# Side-chain preferences at the interface between a minibinder and ribonuclease VapC

The target is the bacterial ribonuclease VapC.

Target sequence: MSLFVDTSVWSLFLRRDQPADLPEIVALRRALESGERIVMTGLVLQELLQGFSGPKAREQIIDRFAAFPLLAANREDYIAAAALRNDCRKHGVQSGTIDALIAQLCVHHDLTLLTTDGDFSHIAKWCALRLWRQ

Starting binder sequence: MRRRLRRLVERTRRRVRRAADGDEAAEEAHQTVAALFFLALLLGSRRLAAIAEELGRQYEREFERRRRQ

Modelled complex:
Amino acid sequence: MSLFVDTSVWSLFLRRDQPADLPEIVALRRALESGERIVMTGLVLQELLQGFSGPKAREQIIDRFAAFPLLAANREDYIAAAALRNDCRKHGVQSGTIDALIAQLCVHHDLTLLTTDGDFSHIAKWCALRLWRQ
Amino acid sequence: MRRRLRRLVERTRRRVRRAADGDEAAEEAHQTVAALFFLALLLGSRRLAAIAEELGRQYEREFERRRRQ
Repeated sequence: MSLFVDTSVWSLFLRRDQPADLPEIVALRRALESGERIVMTGLVLQELLQGFSGPKAREQIIDRFAAFPLLAANREDYIAAAALRNDCRKHGVQSGTIDALIAQLCVHHDLTLLTTDGDFSHIAKWCALRLWRQ
Repeated sequence: MRRRLRRLVERTRRRVRRAADGDEAAEEAHQTVAALFFLALLLGSRRLAAIAEELGRQYEREFERRRRQ
């Protein structure tokens, strides 16, 4: 199984006061232990690094995250993500530009999204997004 | 160290030794070394961190051998 892990899960995983019992954190721990394929996009990496204050800690995280593939959106992904966001808006679902792109990338690459952001359950009504569930 | 972590460490050692075999083998090795670092951080384990550092250096040597070919 290949997981797309977004900023919401990574930021909780990396906190000093990590909520170790949260199902999404347990899922990420188990994916790491089993060697499952974990992917992200460059925007997730950027958001994570914006939360670190120490240059030594940031450098170590940058080096370790280099092992995870960064998915790049192609032209068709941007077009489909825009259509998805418009469909969501038409049906009263507020979705961000980045969330729609993440959803599209997960659909494109047949990935399961691991997230704590509840907005994705509403977005998934309008695309073939597969969400990790407990 | 428990059974799951021991299995991951052994799998990582094996994959690092094979990292020069090709791009796919190198990627697999890189990801399992990274997994050890993240698990060491999660568990606060200095021993696992030291193992991950040793295997990371070994990976870099095998990766450089691959690039010279």

None of these binders has been made or assayed, and all structures and effects on binding are computed predictions.

## The surface around target Leu32 and Glu33

The first round changes Leu39 to Phe in the binder's second helix, where the leucine rests against target Leu32 and Glu33. Computed against the starting design, the substitution is strongly positive for binding, and the variant becomes the current lead. Phe39 keeps both partners and reaches target Arg29, which binder Leu42 gives up. The first helix also gains contacts, including a hydrogen bond from binder Arg15 to the backbone of target Gly35. The broader ring probably covers more of the nonpolar surface formed by Leu32 and the stems of its charged neighbours.

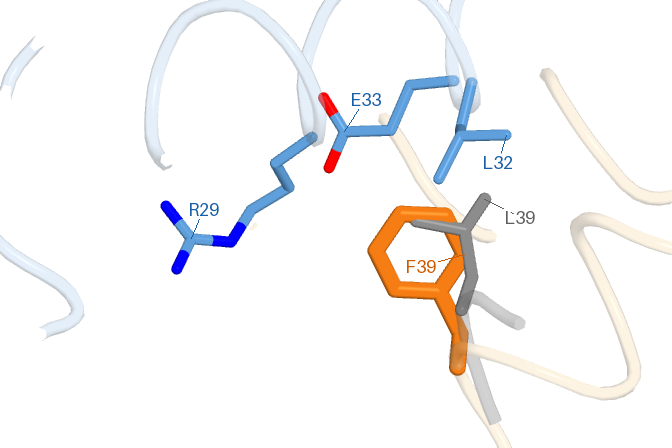
Leu39 to Phe, with the old side chain in gray, the new one in orange, and target Arg29, Leu32 and Glu33 in blue. Only one of the repeated predictions is pictured each time, with dashes for its possible hydrogen bonds; only those that persist from model to model count as bonds in the text.

The second round changes Leu8 to Tyr in the binder's first helix, where the leucine lies against target Glu33. With this substitution, the predicted hold on the target loosens greatly, and the lead stands. No reliable bound arrangement emerges, so the cause is uncertain, but a long ring with a polar tip may not fit where leucine does.

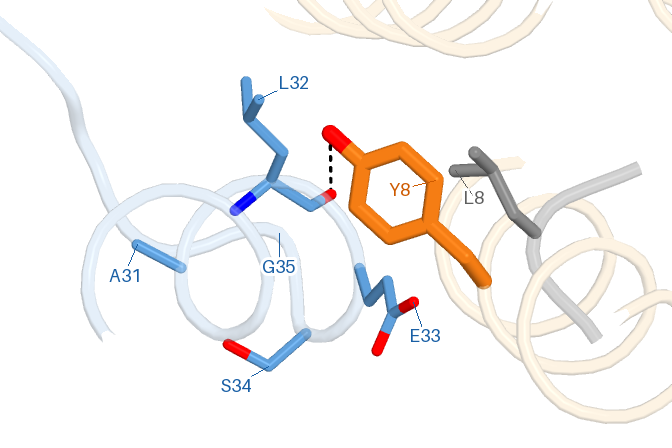
Leu8 to Tyr, beside the target stretch from Ala31 to Gly35.

The third round pairs Thr32 to Ser with Phe37 to Ala, both in the binder's second helix. Thr32 only grazes target Gly35, while Phe37 leans on target Arg64. The pair sharply weakens predicted affinity and is dropped. The variant cannot be placed on the target with confidence. Loss of the ring that covers Arg64 is a plausible cause, although the two effects cannot be separated.

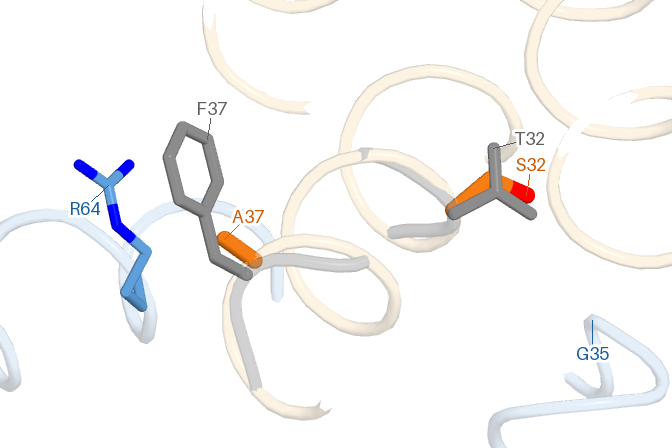
Thr32 to Ser and Phe37 to Ala, laid onto the earlier design's pose, with target Gly35 and Arg64.

The fourth round combines Met1 to Lys, at the binder's amino terminus, with Ala35 to Ile in its second helix. Met1 brushes target Glu33, and Ala35 sits against target Leu32. Introduced into the current lead, the substitutions produce a large loss in predicted binding, and neither is kept. The complex is left poorly defined. A branched isoleucine may crowd a space suited to alanine, but this round does not isolate it.

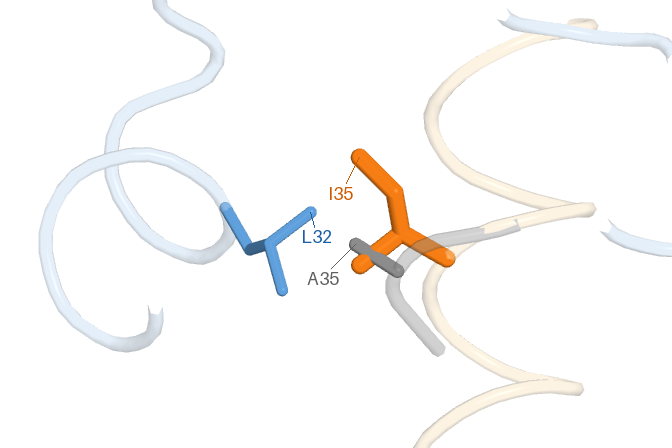
Ala35 to Ile, next to target Leu32.

The fifth round changes Leu42 to Gln, further along the binder's second helix, where the leucine meets target Phe13. Versus the current lead, the variant is predicted to bind far worse and is set aside. Its contacts cannot be assigned reliably. A polar amide is presumably a poor replacement for a hydrocarbon against the phenyl ring.

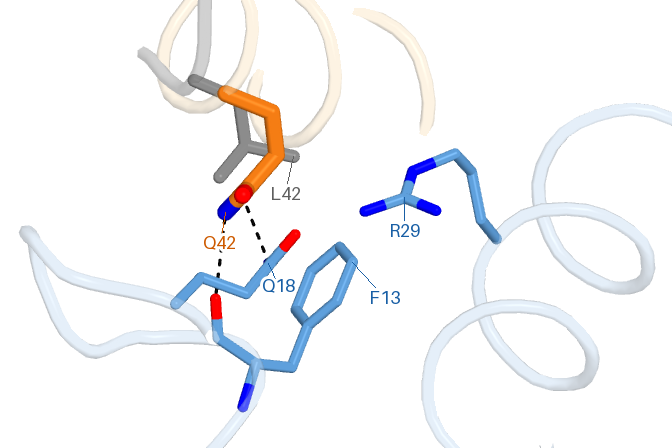
Leu42 to Gln, with target Phe13, Gln18 and Arg29.

## The arginines of the binder's first helix

The sixth round changes binder Arg4 to Glu. The arginine lies against target Glu33 and forms a salt bridge with it, but is also near the like charge of target Arg30. Computed against the current lead, the charge reversal is strongly negative for binding and is not retained. No dependable pose results. Repulsion from Glu33 probably outweighs any attraction to Arg30.

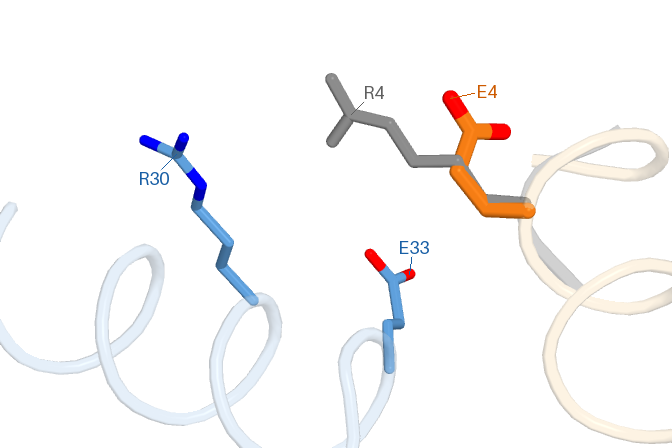
Arg4 to Glu, with target Arg30 and Glu33.

The seventh round changes binder Arg11 to Leu. The arginine donates a hydrogen bond to the backbone of target Glu33 and rests on target Ser34. With leucine, the modelled hold on the target tightens greatly, and this variant takes the lead. Leu11 merely skims target Ser34 and Gly35, so direct contacts do not explain the gain. Leucine may steady the binder's helices, or spare the cost of partly burying a charge.

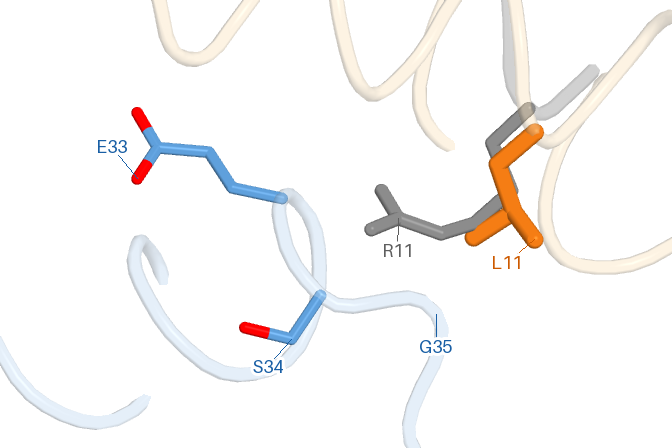
Arg11 to Leu, with target Glu33, Ser34 and Gly35.

## The face of the binder's second helix

The eighth round changes binder Phe39 to Tyr, adding a hydroxyl to the ring that covers target Arg29, Leu32 and Glu33. This markedly weakens predicted affinity, so Phe39 stays. The variant has no trustworthy bound structure. The site may lack either room or a hydrogen-bonding partner for the hydroxyl.

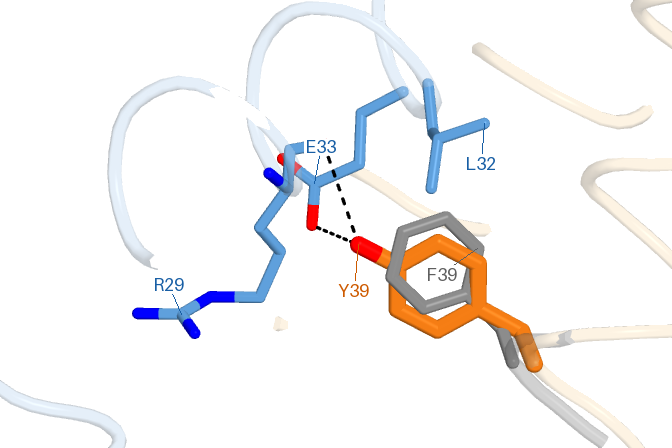
Phe39 to Tyr, with target Arg29, Leu32 and Glu33.

The ninth round changes binder Ala35 to Met and Phe39 back to Leu. Both old residues touch target Leu32, and Phe39 also reaches Arg29 and Glu33. Introduced into the current lead, the pair produces a large loss in computed binding and is discarded. The binder's placement becomes uncertain. The first round suggests that the reversion is costly, and methionine may add crowding, but their shares are unknown.

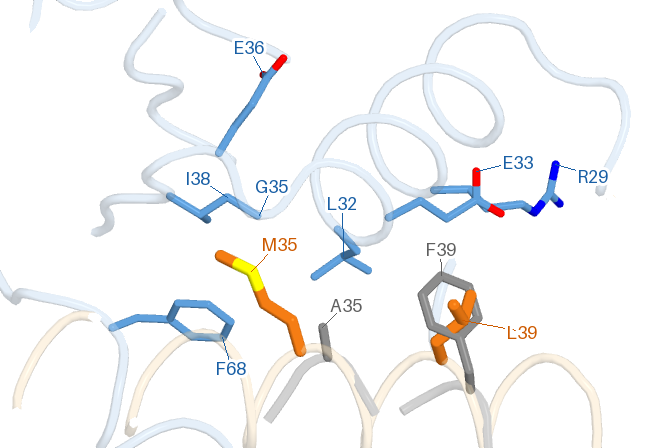
Ala35 to Met and Phe39 to Leu, with target residues including Arg29, Leu32, Glu33 and Phe68.

The tenth round combines binder Thr32 to Ala with Phe38 to Ser. Thr32 hardly reaches target Gly35, whereas Phe38 nestles among target Trp10, Phe13, Leu14, Arg64, Phe65 and Phe68. Versus the current lead, the variant is expected to bind far worse, and the lead is unchanged. No convincing complex is obtained. A small polar serine would probably leave this hydrophobic pocket unfilled, although the change at position 32 may also contribute.

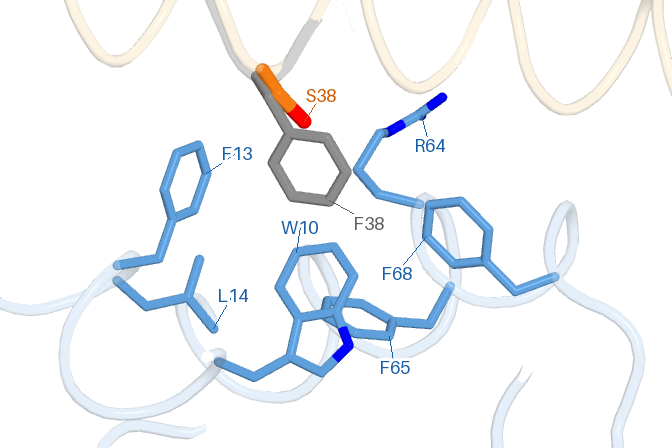
Phe38 to Ser, laid onto the earlier design's pose, with target Trp10, Phe13, Leu14, Arg64, Phe65 and Phe68.

The eleventh round changes binder Gln31 to Arg. The glutamine hydrogen-bonds to the backbone of target Ile38 and fits against Ile38, Ala67 and Phe68. Computed against the current lead, arginine is strongly negative for binding and is rejected. Its position is unresolved, but a longer, charged side chain seems unlikely to reproduce the amide's hydrogen bond in these largely nonpolar surroundings.

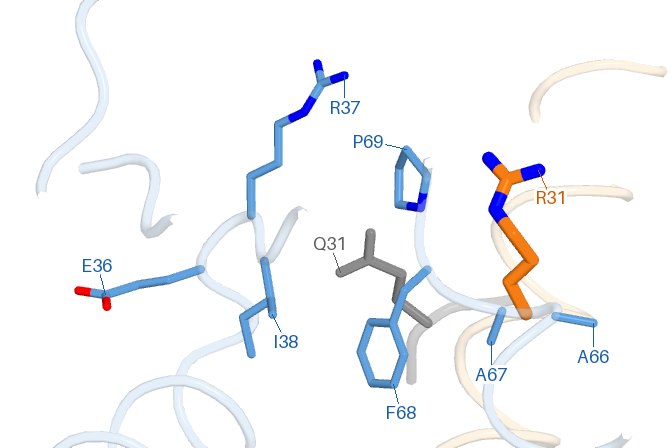
Gln31 to Arg, with target residues including Arg37, Ile38, Ala67 and Phe68.

The twelfth round changes binder Phe38 to Leu, in the pocket lined by target Trp10, Phe13, Leu14, Arg64, Phe65 and Phe68. With this substitution, the predicted hold tightens, and the variant becomes the current lead. Leu38 keeps steady contact only with Trp10, while binder Arg4 loses its salt bridge to target Glu33 and settles against target Arg30. These contacts do not readily account for the improvement. A smaller side chain that remains hydrophobic may let the helix seat with less strain.

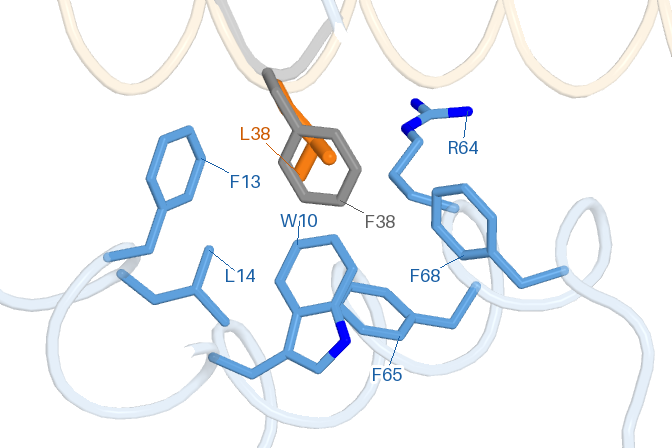
Phe38 to Leu, among target Trp10, Phe13, Leu14, Arg64, Phe65 and Phe68.

## The loop at target Gly35 and the surrounding interface

The thirteenth round changes Arg15 to Met in the binder's first helix. The arginine lies over target Gly35 and hydrogen-bonds to its backbone. The substitution greatly weakens predicted affinity and is not carried forward. Although no pose can be trusted, methionine cannot donate that hydrogen bond, which suggests that the bond helps to anchor the helix.

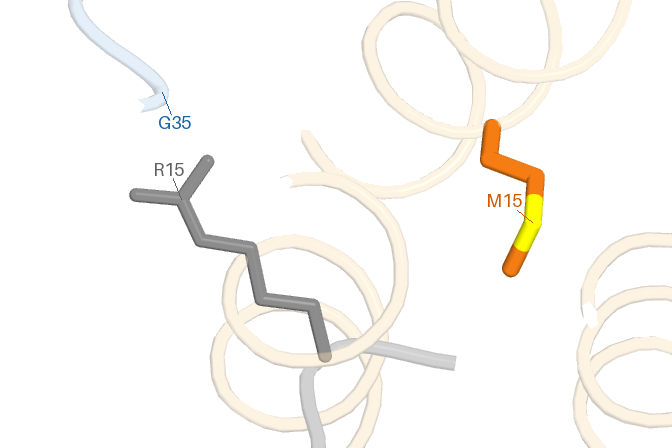
Arg15 to Met, laid onto the earlier design's pose, with target Gly35.

The fourteenth round changes Leu42 to Met, where the binder's second helix touches target Phe13. Introduced into the current lead, it produces essentially no net change in predicted binding, so Leu42 remains. Met42 keeps Phe13 and adds target Leu14, and binder Met1 gains a contact with target Arg29. Together with the glutamine result, this suggests that nonpolar character matters more here than exact shape.

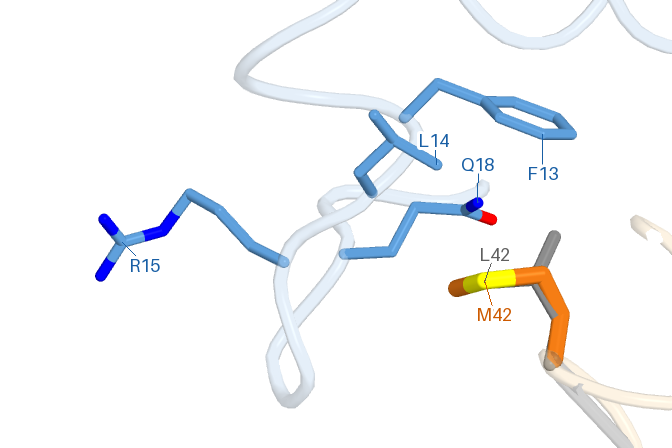
Leu42 to Met, with target Phe13, Leu14, Arg15 and Gln18.

The fifteenth round changes Thr32 to His in the binder's second helix, where the threonine makes only glancing contact with target Gly35. Versus the current lead, the variant is modelled to bind far worse and is dropped. His32 presses against Gly35, and binder Gln31 gains a hydrogen bond to the backbone of target Ala67. However, binder Arg15 loses both its hydrogen bond and its packing at Gly35, so the ring appears to displace a more valuable interaction.

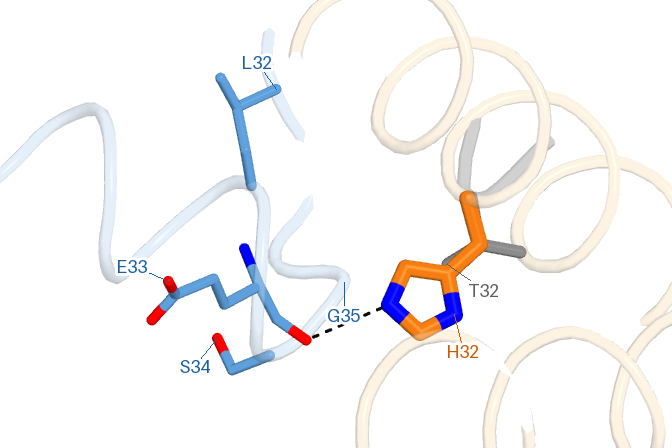
Thr32 to His, with target Leu32, Glu33, Ser34 and Gly35.

The sixteenth round pairs Arg2 to Ser, in the binder's opening loop, with Phe63 to Met in its third helix. Neither old residue contacts the target consistently. Computed against the current lead, the pair is positive for binding, and both substitutions are carried forward. The new residues also lack steady target contacts, though binder Leu38 now reaches target Arg64. The effect is presumably indirect and cannot be assigned to either substitution alone.

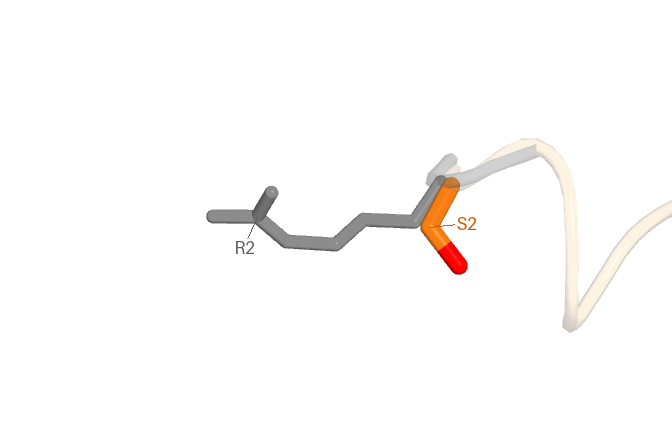
Arg2 to Ser, with no target residue close enough to be drawn.

The seventeenth round changes binder Arg15 to Tyr, replacing the side chain that covers target Gly35 and bonds to its backbone. With tyrosine, the predicted hold loosens greatly, and Arg15 is retained. The binder shifts on the target, and Tyr15 lies against target Lys56 and Gln60. Binder Arg4 loses its packing against target Arg30, as does binder Gln31 against target Ile38. As with methionine, removing the link to Gly35 probably deprives the binder of an anchor.

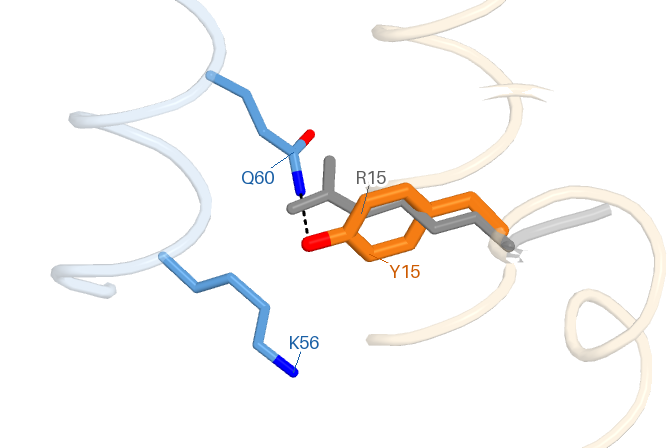
Arg15 to Tyr, with the old binder laid onto the new pose, beside target Lys56 and Gln60.

The eighteenth round changes Ala35 to Ile on its own, where the binder's second helix meets target Leu32. The substitution sharply weakens predicted affinity, and the lead stands. Ile35 touches target Leu32 and Phe68, and binder Leu41 reaches target Gln60, but binder His30, Gln31 and Leu38 lose contact with target Ala66, Ala67 and Arg64, respectively. The added bulk probably levers the helix away from that stretch, consistent with both earlier pairs that enlarge this position.

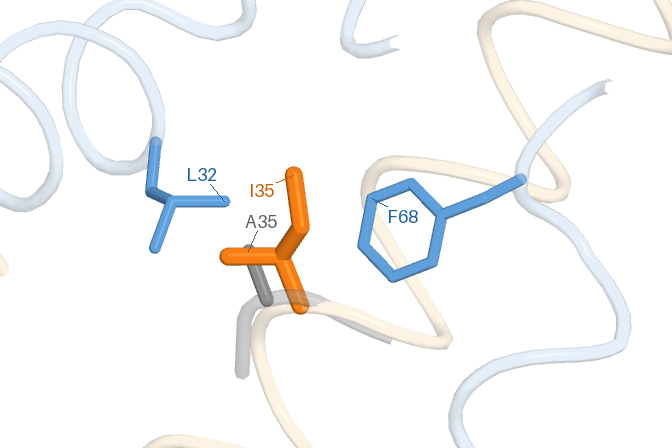
Ala35 to Ile, with target Leu32 and Phe68.

## The interface as a whole

The best design overall is the lead from the sixteenth round, which is predicted to bind far better than the start and has a confidently modelled interface. It carries Arg2 to Ser, Arg11 to Leu, Phe38 to Leu, Leu39 to Phe and Phe63 to Met.

Final binder sequence: MSRRLRRLVELTRRRVRRAADGDEAAEEAHQTVAALFLFALLLGSRRLAAIAEELGRQYEREMERRRRQ

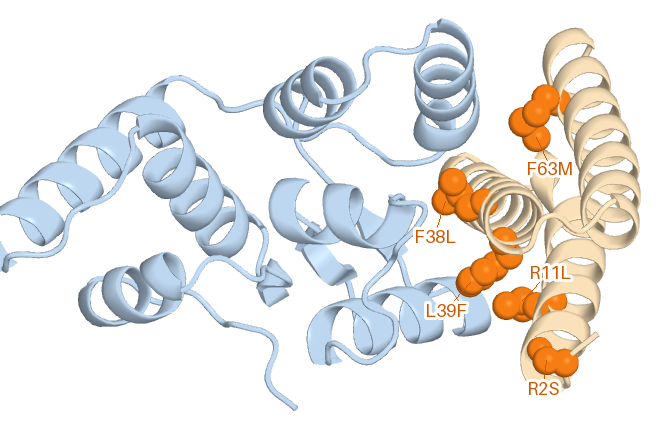
The final complex, with the target in pale blue, the binder in pale orange, and side chains that differ from the start as orange spheres.

The predictions favor a binder whose second helix presents nonpolar side chains of well-matched size. They prefer alanine at position 35 against target Leu32, leucine at 38 in the pocket at target Trp10, phenylalanine at 39 across target Arg29, Leu32 and Glu33, and leucine or methionine at 42 against target Phe13. Binder Phe37 covers target Arg64, though its contribution is not isolated. On the first helix, leucine is favored at positions 8 and 11.

Polar groups appear to position this face. The predictions favor binder Arg15 and Gln31, which bond to the target backbone at Gly35 and Ile38, and arginine over glutamate at position 4, near target Glu33. Binder Glu27 forms a salt bridge with target Arg37, and binder His30 rests on target Ala66 and Ala67, although neither is varied here.

The predictions disfavor added bulk at binder positions 32 and 35, tyrosine at 8 and 39, a polar side chain at 42 and probably at 38, and substitutions that give up the backbone hydrogen bonds of positions 15 and 31.